A nanobody against a recombinase-like domain

The starting design was a 120-residue nanobody that lay across a largely helical target, a recombinase-like domain-containing protein from Alphaproteobacteria. All structures and binding effects described here, however reasonable they look, were computed and not measured.

Target sequence: MTHPLAGIDYPRQCRDWEETPYTKALGDALESLFDRSVHDLDGIVAGLNEAGVTPPDGGRWTAETFQAEMARLGA

Starting nanobody: QVQLQESGGGLVQAGGSLRLSCAASGSDISHYILGWYRQAPGKQRELVAHSPTEHFPIYADSVKGRFTISRDNAKNTVYLQMNSLKPEDTAVYYCNAIDLRETGGNTSYWGQGTQVTVSS

A model of the two together, with the target as the first chain:
Amino acid sequence: MTHPLAGIDYPRQCRDWEETPYTKALGDALESLFDRSVHDLDGIVAGLNEAGVTPPDGGRWTAETFQAEMARLGA
Amino acid sequence: QVQLQESGGGLVQAGGSLRLSCAASGSDISHYILGWYRQAPGKQRELVAHSPTEHFPIYADSVKGRFTISRDNAKNTVYLQMNSLKPEDTAVYYCNAIDLRETGGNTSYWGQGTQVTVSS
């Protein structure tokens, strides 16, 4: 009764969002990249590919597919 | 280019709360991954929170459950709500923006920082 955030979601006030195995993997990889000071689009793309996180359509991330995915996830 | 200006820092007792604001100018923040970092004296700058999109917050383990990142695109502003503050949260807090429309080179921008001091 005193642990409202126990479970799979981050703070509810940000939630308009369903966490999936994919978005969790993507979020964890992005957190790792940001923690290592990767702060540019090309670096993010390279880092996601190195981590083995695949885009929803399969294959490898490019700047274009990452930009499209961020737009999709923000819609 | 976007320019970022933080505000809302100050002195607060442990257990207290603060809300930091980062006002952006020169560009619409909807094209950016936005975040907060902090740097304590003698330490390296570290991630606090990032928001790759409005609905996809990422937090450092040390602040999960206590801090909340949000944005208001109409005001071109990103916020960090900090609750249950601890002395170890004392740092200069920086706003960061990564331009999703640029490739190559340096595509990130930083504010000048706002001091947060948490006293016991």

Residues are numbered sequentially along each chain, not by an antibody scheme. The nanobody's CDR2 covered a surface running from target Trp17 through Leu30 to Met70, Leu73 and Gly74. Its CDR3 reached the target's His39 to Asp42 stretch and the helix carrying Phe66 and Gln67. Nanobody residues from all three CDRs and the framework gathered around target Phe34, while framework Tyr37 and Trp110 met target His39. Below, substituted residues always belong to the nanobody and their partners to the target.

1. The first design combined Thr53Leu in CDR2 with Leu100Tyr and Thr107Phe in CDR3. Thr53 had rested on target Met70, Leu73 and Gly74, Leu100 had packed on Phe66 and hydrogen-bonded through its backbone to Gln67, and Thr107 had grazed His39 to Leu41. The variant was expected to be a weaker binder than the start. It could not be placed reliably, perhaps because the larger side chains crowded the interface.

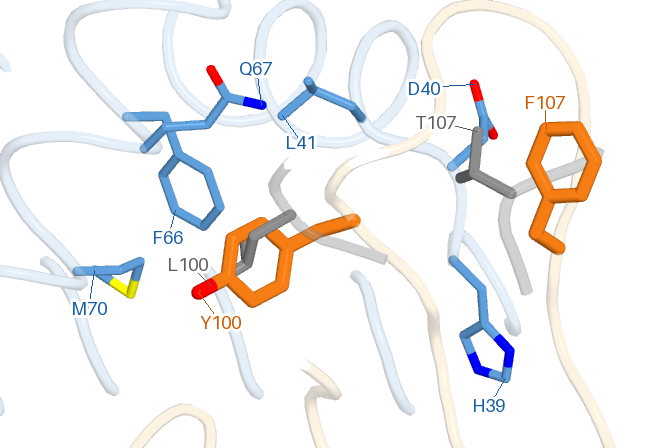
Leu100Tyr and Thr107Phe near target His39, Leu41 and Phe66, with old side chains gray, new ones orange and target residues blue. Here and below, any dashes link polar atoms that lie close in one sampled model; some don't hold up in repeat predictions, and the text doesn't count them.

2. Leu100Val, Gly105Tyr and Thr107Ser altered CDR3, where Leu100 lay on target Phe66 and the other two residues only skimmed the area around Asp40. The set was predicted to be deleterious. No dependable pose emerged, though a shorter reach at 100 or the loss of a flexible glycine could have contributed.

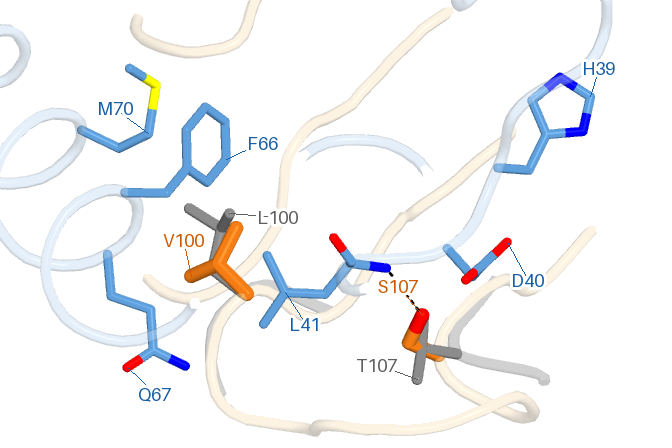
Leu100Val and Thr107Ser beside target His39, Leu41 and Phe66.

3. Pro57Ala, Ile58Glu and Leu100Glu came next. Pro57 had no steady partner, whereas Ile58 lay against target Leu30, Glu31 and Phe34, and Leu100 against Phe66. This design came out behind in the prediction, with its position uncertain. Carboxylates were probably a poor match for these greasy patches, especially beside Glu31.

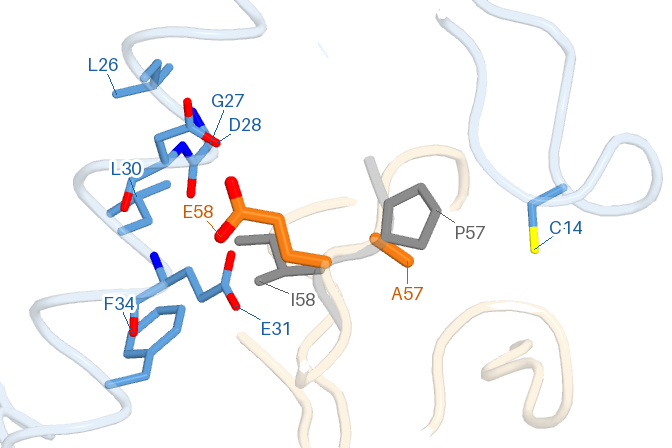
Ile58Glu and Pro57Ala with target Leu30, Glu31 and Phe34.

4. His50Asn and Ile58Ala replaced two residues touching target Phe34, and Leu100His replaced a partner of Phe66. Together they were expected to hurt. The model settled on no clear arrangement, possibly because both target rings lost nonpolar cover.

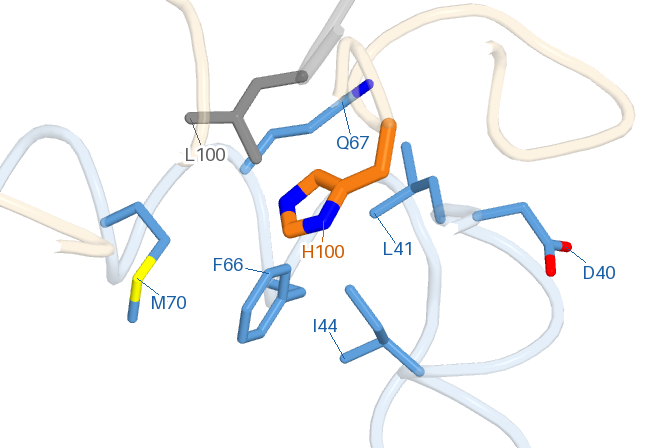
Leu100His near target Phe66, Gln67 and Met70.

5. Thr53Asn, Phe56Met and Thr107Ser were tried together. Thr53 had sat on target Met70, Leu73 and Gly74, Phe56 on Trp17, Leu26, Gly27, Leu30 and Leu73, and Thr107 loosely by Leu41. The result was expected to be a stronger binder and became the best design so far. Asn53 kept the threonine's partners, while Met56 touched only Leu26. Ser107 hydrogen-bonded to the backbone of target Leu41, and the nanobody's Ser108 and His55 to the backbones of His39 and Ala75, although Leu100 lost its bond to Gln67. The new bonds may have outweighed the lost packing, but no single substitution could be credited.

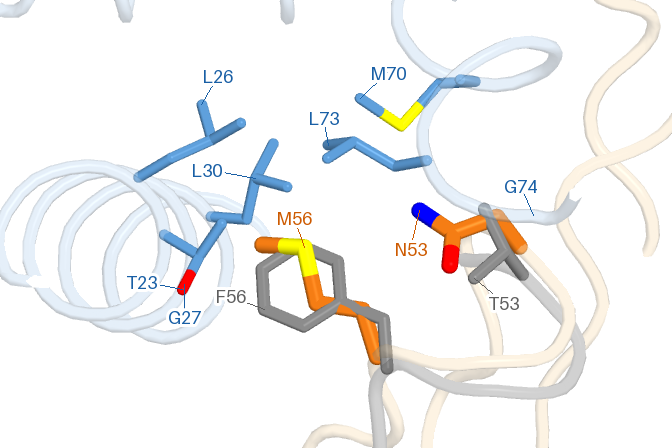
Phe56Met and Thr53Asn among target Leu26, Leu30, Met70 and Leu73.

6. On that background, Pro57Thr changed a CDR2 residue with no lasting target contact. It was predicted to be beneficial and was kept. Thr57 had no steady partner either, so the contacts did not explain the gain. Removing proline's ring may have let the loop settle better.

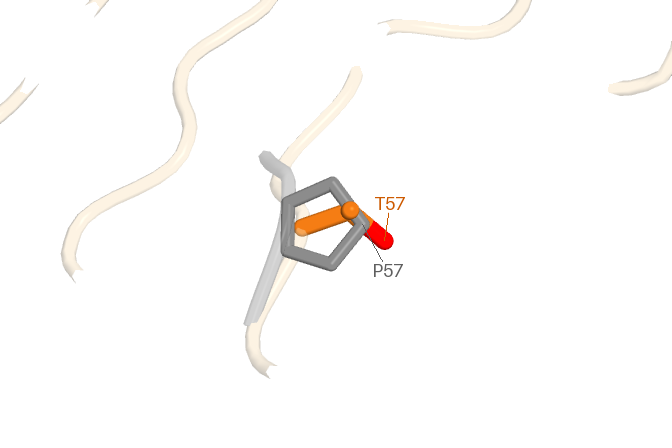
Pro57Thr, with no target residue near enough to draw.

7. The next design carried Ile58Phe, Leu100Thr and Ser107Trp. Ile58 had packed on target Leu30, Glu31 and Phe34, Leu100 on Phe66, Gln67 and Met70, and Ser107 had bonded to the Leu41 backbone. The prediction put it far behind the best design so far, without a trustworthy pose. Tryptophan could hardly mimic a small hydroxyl, and threonine offered less nonpolar surface than leucine, so either may have mattered.

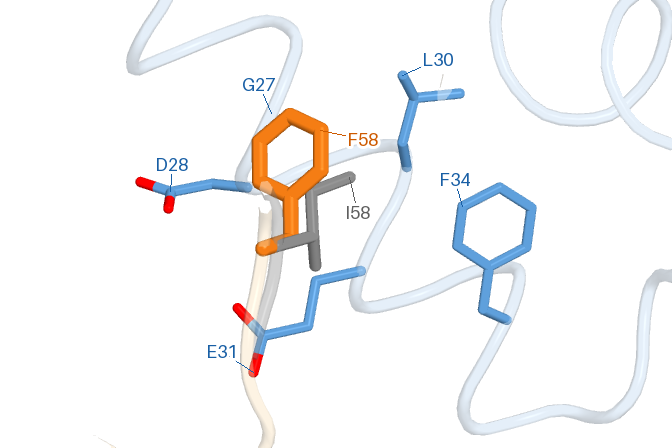
Ile58Phe beside target Leu30, Glu31 and Phe34.

8. Ile98Phe enlarged a CDR3 residue lying against target His39, Asp40 and Ile44. This was expected to hurt badly. The ring kept those partners and added Leu41, but nanobody Gly104 lost its backbone bond to target Asp42, and Ile58 came off Phe34. The extra bulk seemed to shift the surrounding interface, so touching more residues did not mean fitting better.

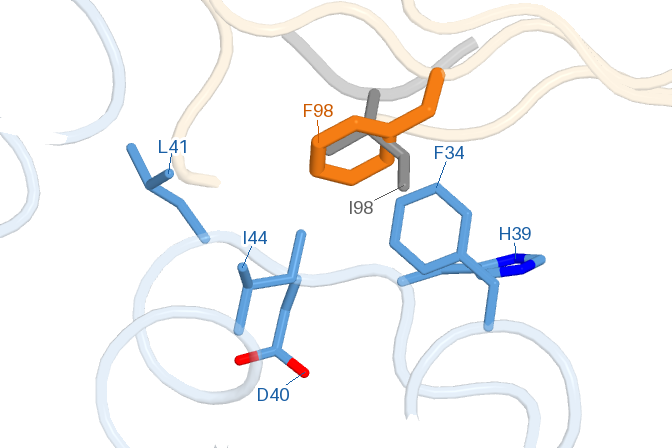
Ile98Phe among target His39, Asp40, Leu41 and Ile44.

9. Pro52Val, Asn53Met and Ser107Trp replaced, respectively, a contact with target Leu30, packing on Met70, Leu73 and Gly74, and the bond to the Leu41 backbone. A much weaker binder was expected. With no credible pose the cause stayed open, though two small polar residues had given way to bulky ones.

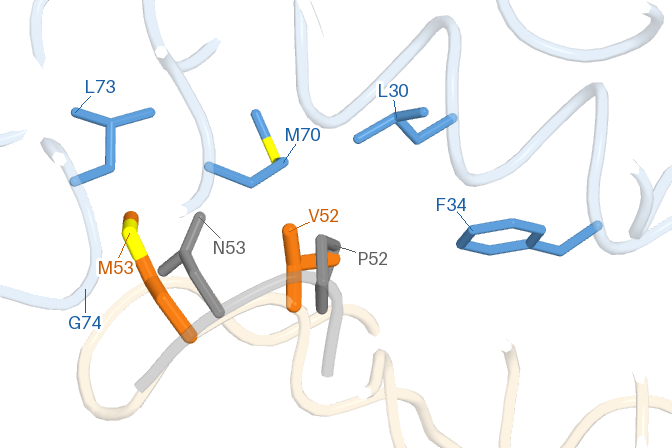
Asn53Met and Pro52Val near target Leu30, Met70 and Gly74.

10. Ile58Tyr changed only the CDR2 residue on target Leu30, Glu31 and Phe34. It came out ahead in the prediction and was carried forward. Tyr58 packed instead on Trp17 and Gly27 and hydrogen-bonded to the Thr23 backbone. Nanobody His50 picked up Leu30, and framework Asp61 no longer sat near the like-charged target Glu31. Glycine leaves a flat spot on a helix, which probably suited a ring that could also anchor itself through a hydroxyl.

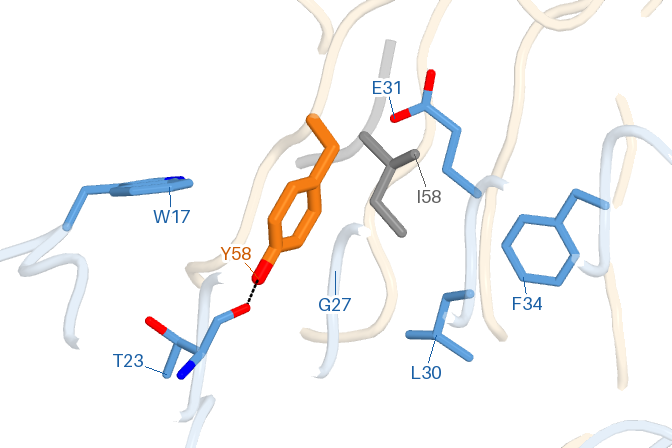
Ile58Tyr with target Trp17, Thr23, Gly27 and Leu30.

11. By now Asn53 was hydrogen-bonded to the backbone of target Met70 and packed on Met70 and Gly74. Asn53Asp, nearly identical in shape, was predicted to be strongly deleterious. No reliable pose remained. The likely reason was that the end of a helix exposes carbonyl oxygens, which accept a hydrogen bond from an amide but repel a carboxylate.

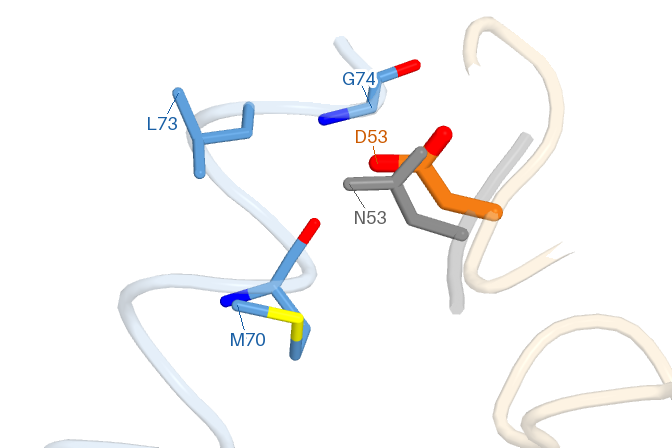
Asn53Asp by target Met70, Leu73 and Gly74.

12. Glu54Asp, Tyr58Ile and Arg101Leu followed. Glu54 had touched target Gly74, Tyr58 had engaged Trp17, Gly27 and Thr23, and Arg101 had brushed Leu41 and Gln67. The combination was expected to hurt. Asp54 and Leu101 changed little locally, but Ile58 returned to Leu30, Glu31 and Phe34. Nanobody Asp61 again approached target Glu31 and Asn53 lost its bond to Met70, making the missing tyrosine the main suspect.

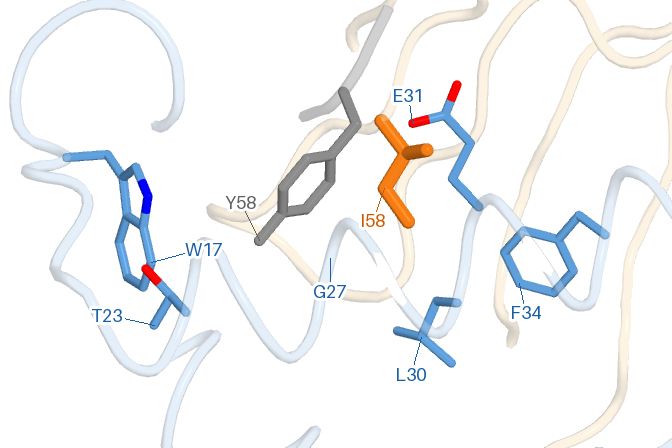
Tyr58Ile with target Trp17, Thr23, Glu31 and Phe34.

13. Ile98Val trimmed one carbon from a side chain then touching target Phe34, His39 and Ile44. The design fell far behind in the prediction. Valine no longer reached Ile44, and in CDR2 both Pro52's packing and Asn53's bond to target Met70 were lost. Taken with the phenylalanine result, this suggested a site closely sized for isoleucine.

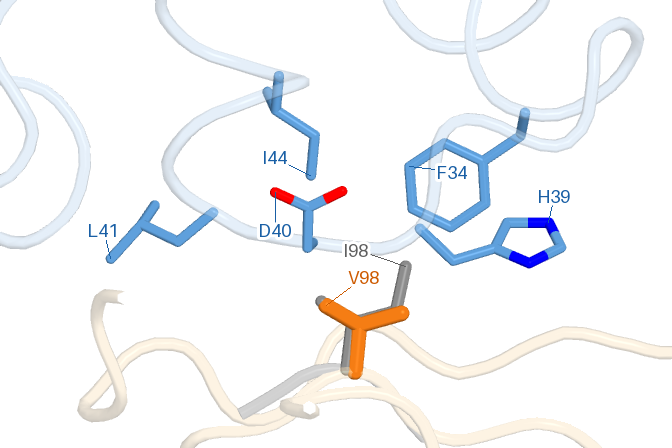
Ile98Val near target Phe34, His39 and Ile44.

14. Ile33Phe in CDR1 was joined by Ile98Lys and Asp99Ser. Ile33 had bridged target Phe34 and Phe66, Ile98 had met Phe34, His39 and Ile44, and Asp99 had scarcely reached Leu41. The trio was predicted to be highly deleterious, and the nanobody found no definite position. A charge at the snug 98 site and a ring between two target rings were both plausible causes.

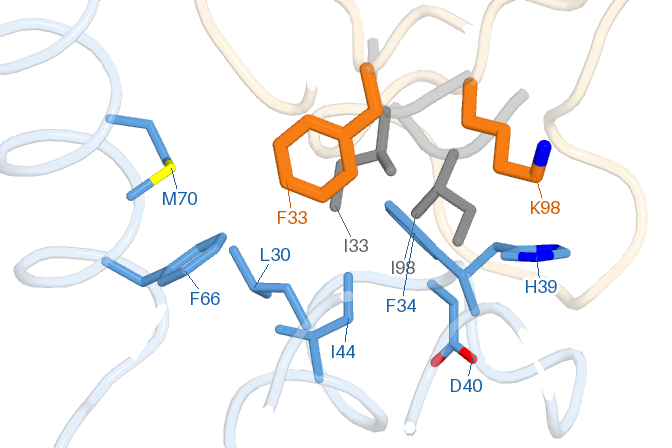
Ile33Phe and Ile98Lys among target Phe34, Ile44 and Phe66.

15. His55Leu, Arg101Leu and Thr103Ser were made together. His55 had packed on target Gly74 and Ala75 and bonded to their backbones, Arg101 had grazed Leu41 and Gln67, and Thr103 had lain loosely by Leu41, Asp42 and Ala63. These were expected to help, and all three were retained. Leu55 packed on Arg15, Trp17 and Gly74, Leu101 settled on Gln67, and Ser103 stayed peripheral. Framework Arg71 also reached target Gln13. Broader packing may have repaid the lost hydrogen bonds, although the individual contributions were not separated.

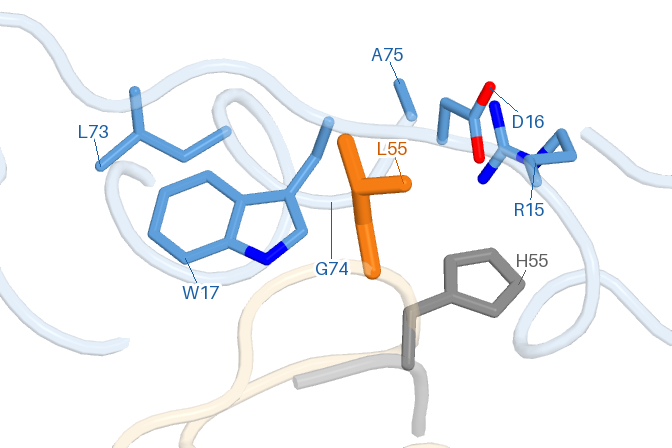
His55Leu beside target Arg15, Trp17, Gly74 and Ala75.

16. Ile33Leu, Met56Asn and Tyr58Phe came next. Ile33 had touched target Phe34 and Phe66, Met56 now lay on Trp17, Thr23 and Leu73, and Tyr58 held Trp17, Gly27 and the Thr23 backbone. This variant was expected to be a far weaker binder. Its placement was unresolved, but it lacked both the tyrosine hydroxyl and a nonpolar side chain at 56, either of which might have been costly.

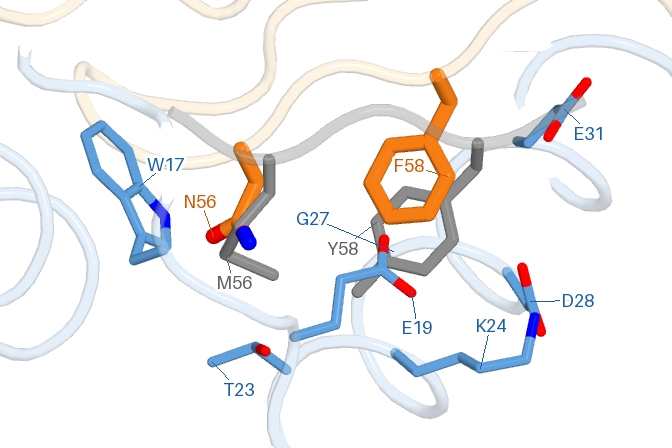
Tyr58Phe and Met56Asn near target Trp17, Thr23 and Gly27.

17. Asn53Met, this time alone, replaced the amide bonded to the target's Met70 backbone. The prediction left it far behind. Methionine still packed on Met70 and Gly74 but made no hydrogen bond. Nanobody Leu55 also left Gly74, and Thr57 lost a bond it had by then formed with target Trp17. Packing alone apparently could not hold this part of CDR2 in place.

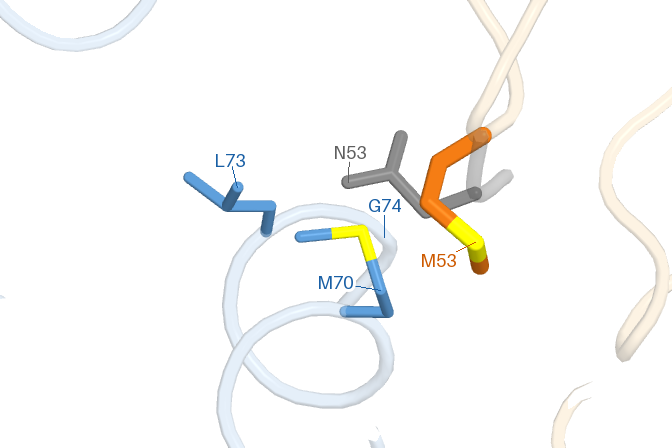
Asn53Met against target Met70, Leu73 and Gly74.

18. Tyr58Ile on its own removed the ring from target Trp17 and Gly27 and the bond to Thr23. It was expected to hurt greatly. Isoleucine touched just Leu30 and Glu31, nanobody His50 came off Leu30, and Asp61 again neared target Glu31. This mirrored design 10 and suggested that the tyrosine helped position the whole nanobody.

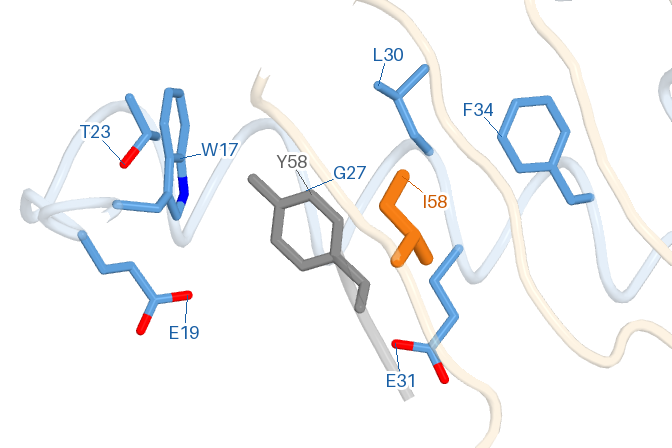
Tyr58Ile among target Trp17, Gly27, Leu30 and Glu31.

19. Ile33Val, Asn53Tyr and Leu101Tyr changed the partners of target Phe34 and Phe66, of Met70 and Gly74, and of Gln67, respectively. They were predicted to be severely deleterious, and no convincing pose was found. Losing Asn53 fitted the earlier pattern, though the other substitutions may have shared the blame.

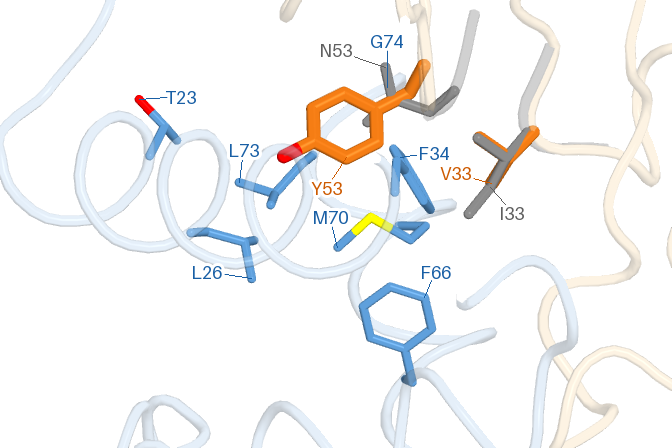
Asn53Tyr and Ile33Val near target Phe34, Phe66 and Met70.

Design 15 was the best overall, with a confidently modelled interface, and it came out far ahead of the start in the prediction. It carried Thr53Asn, His55Leu, Phe56Met, Pro57Thr, Ile58Tyr, Arg101Leu, Thr103Ser and Thr107Ser.

Final nanobody: QVQLQESGGGLVQAGGSLRLSCAASGSDISHYILGWYRQAPGKQRELVAHSPNELMTYYADSVKGRFTISRDNAKNTVYLQMNSLKPEDTAVYYCNAIDLLESGGNSSYWGQGTQVTVSS

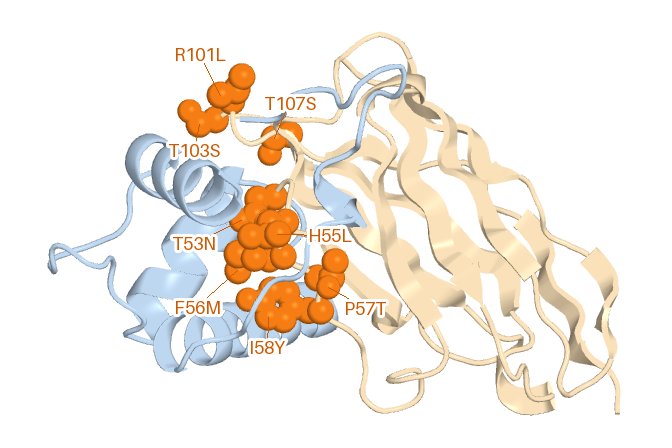
The final complex, with the target pale blue, the nanobody pale orange and the changed side chains as orange spheres.

The predictions favored a nonpolar center edged with hydrogen bonds to the target's backbone. The clearest preferences, each tested singly, were a neutral amide at nanobody position 53 for target Met70, tyrosine at 58 for Trp17, Gly27 and Thr23, and isoleucine at 98 for Phe34, His39 and Ile44. Threonine was also preferred to proline at 57.

Less certainly, because they changed only in groups, the predictions favored Ile33 and Leu100 over target Phe66, Leu55 and Met56 around Trp17, Leu101 on Gln67, and a small hydroxyl at 107 for the Leu41 backbone. They argued against an acid or a long nonpolar side chain at 53, a larger or smaller residue at 98, and, more tentatively, bulky rings at 107 or charges on the greasy patches.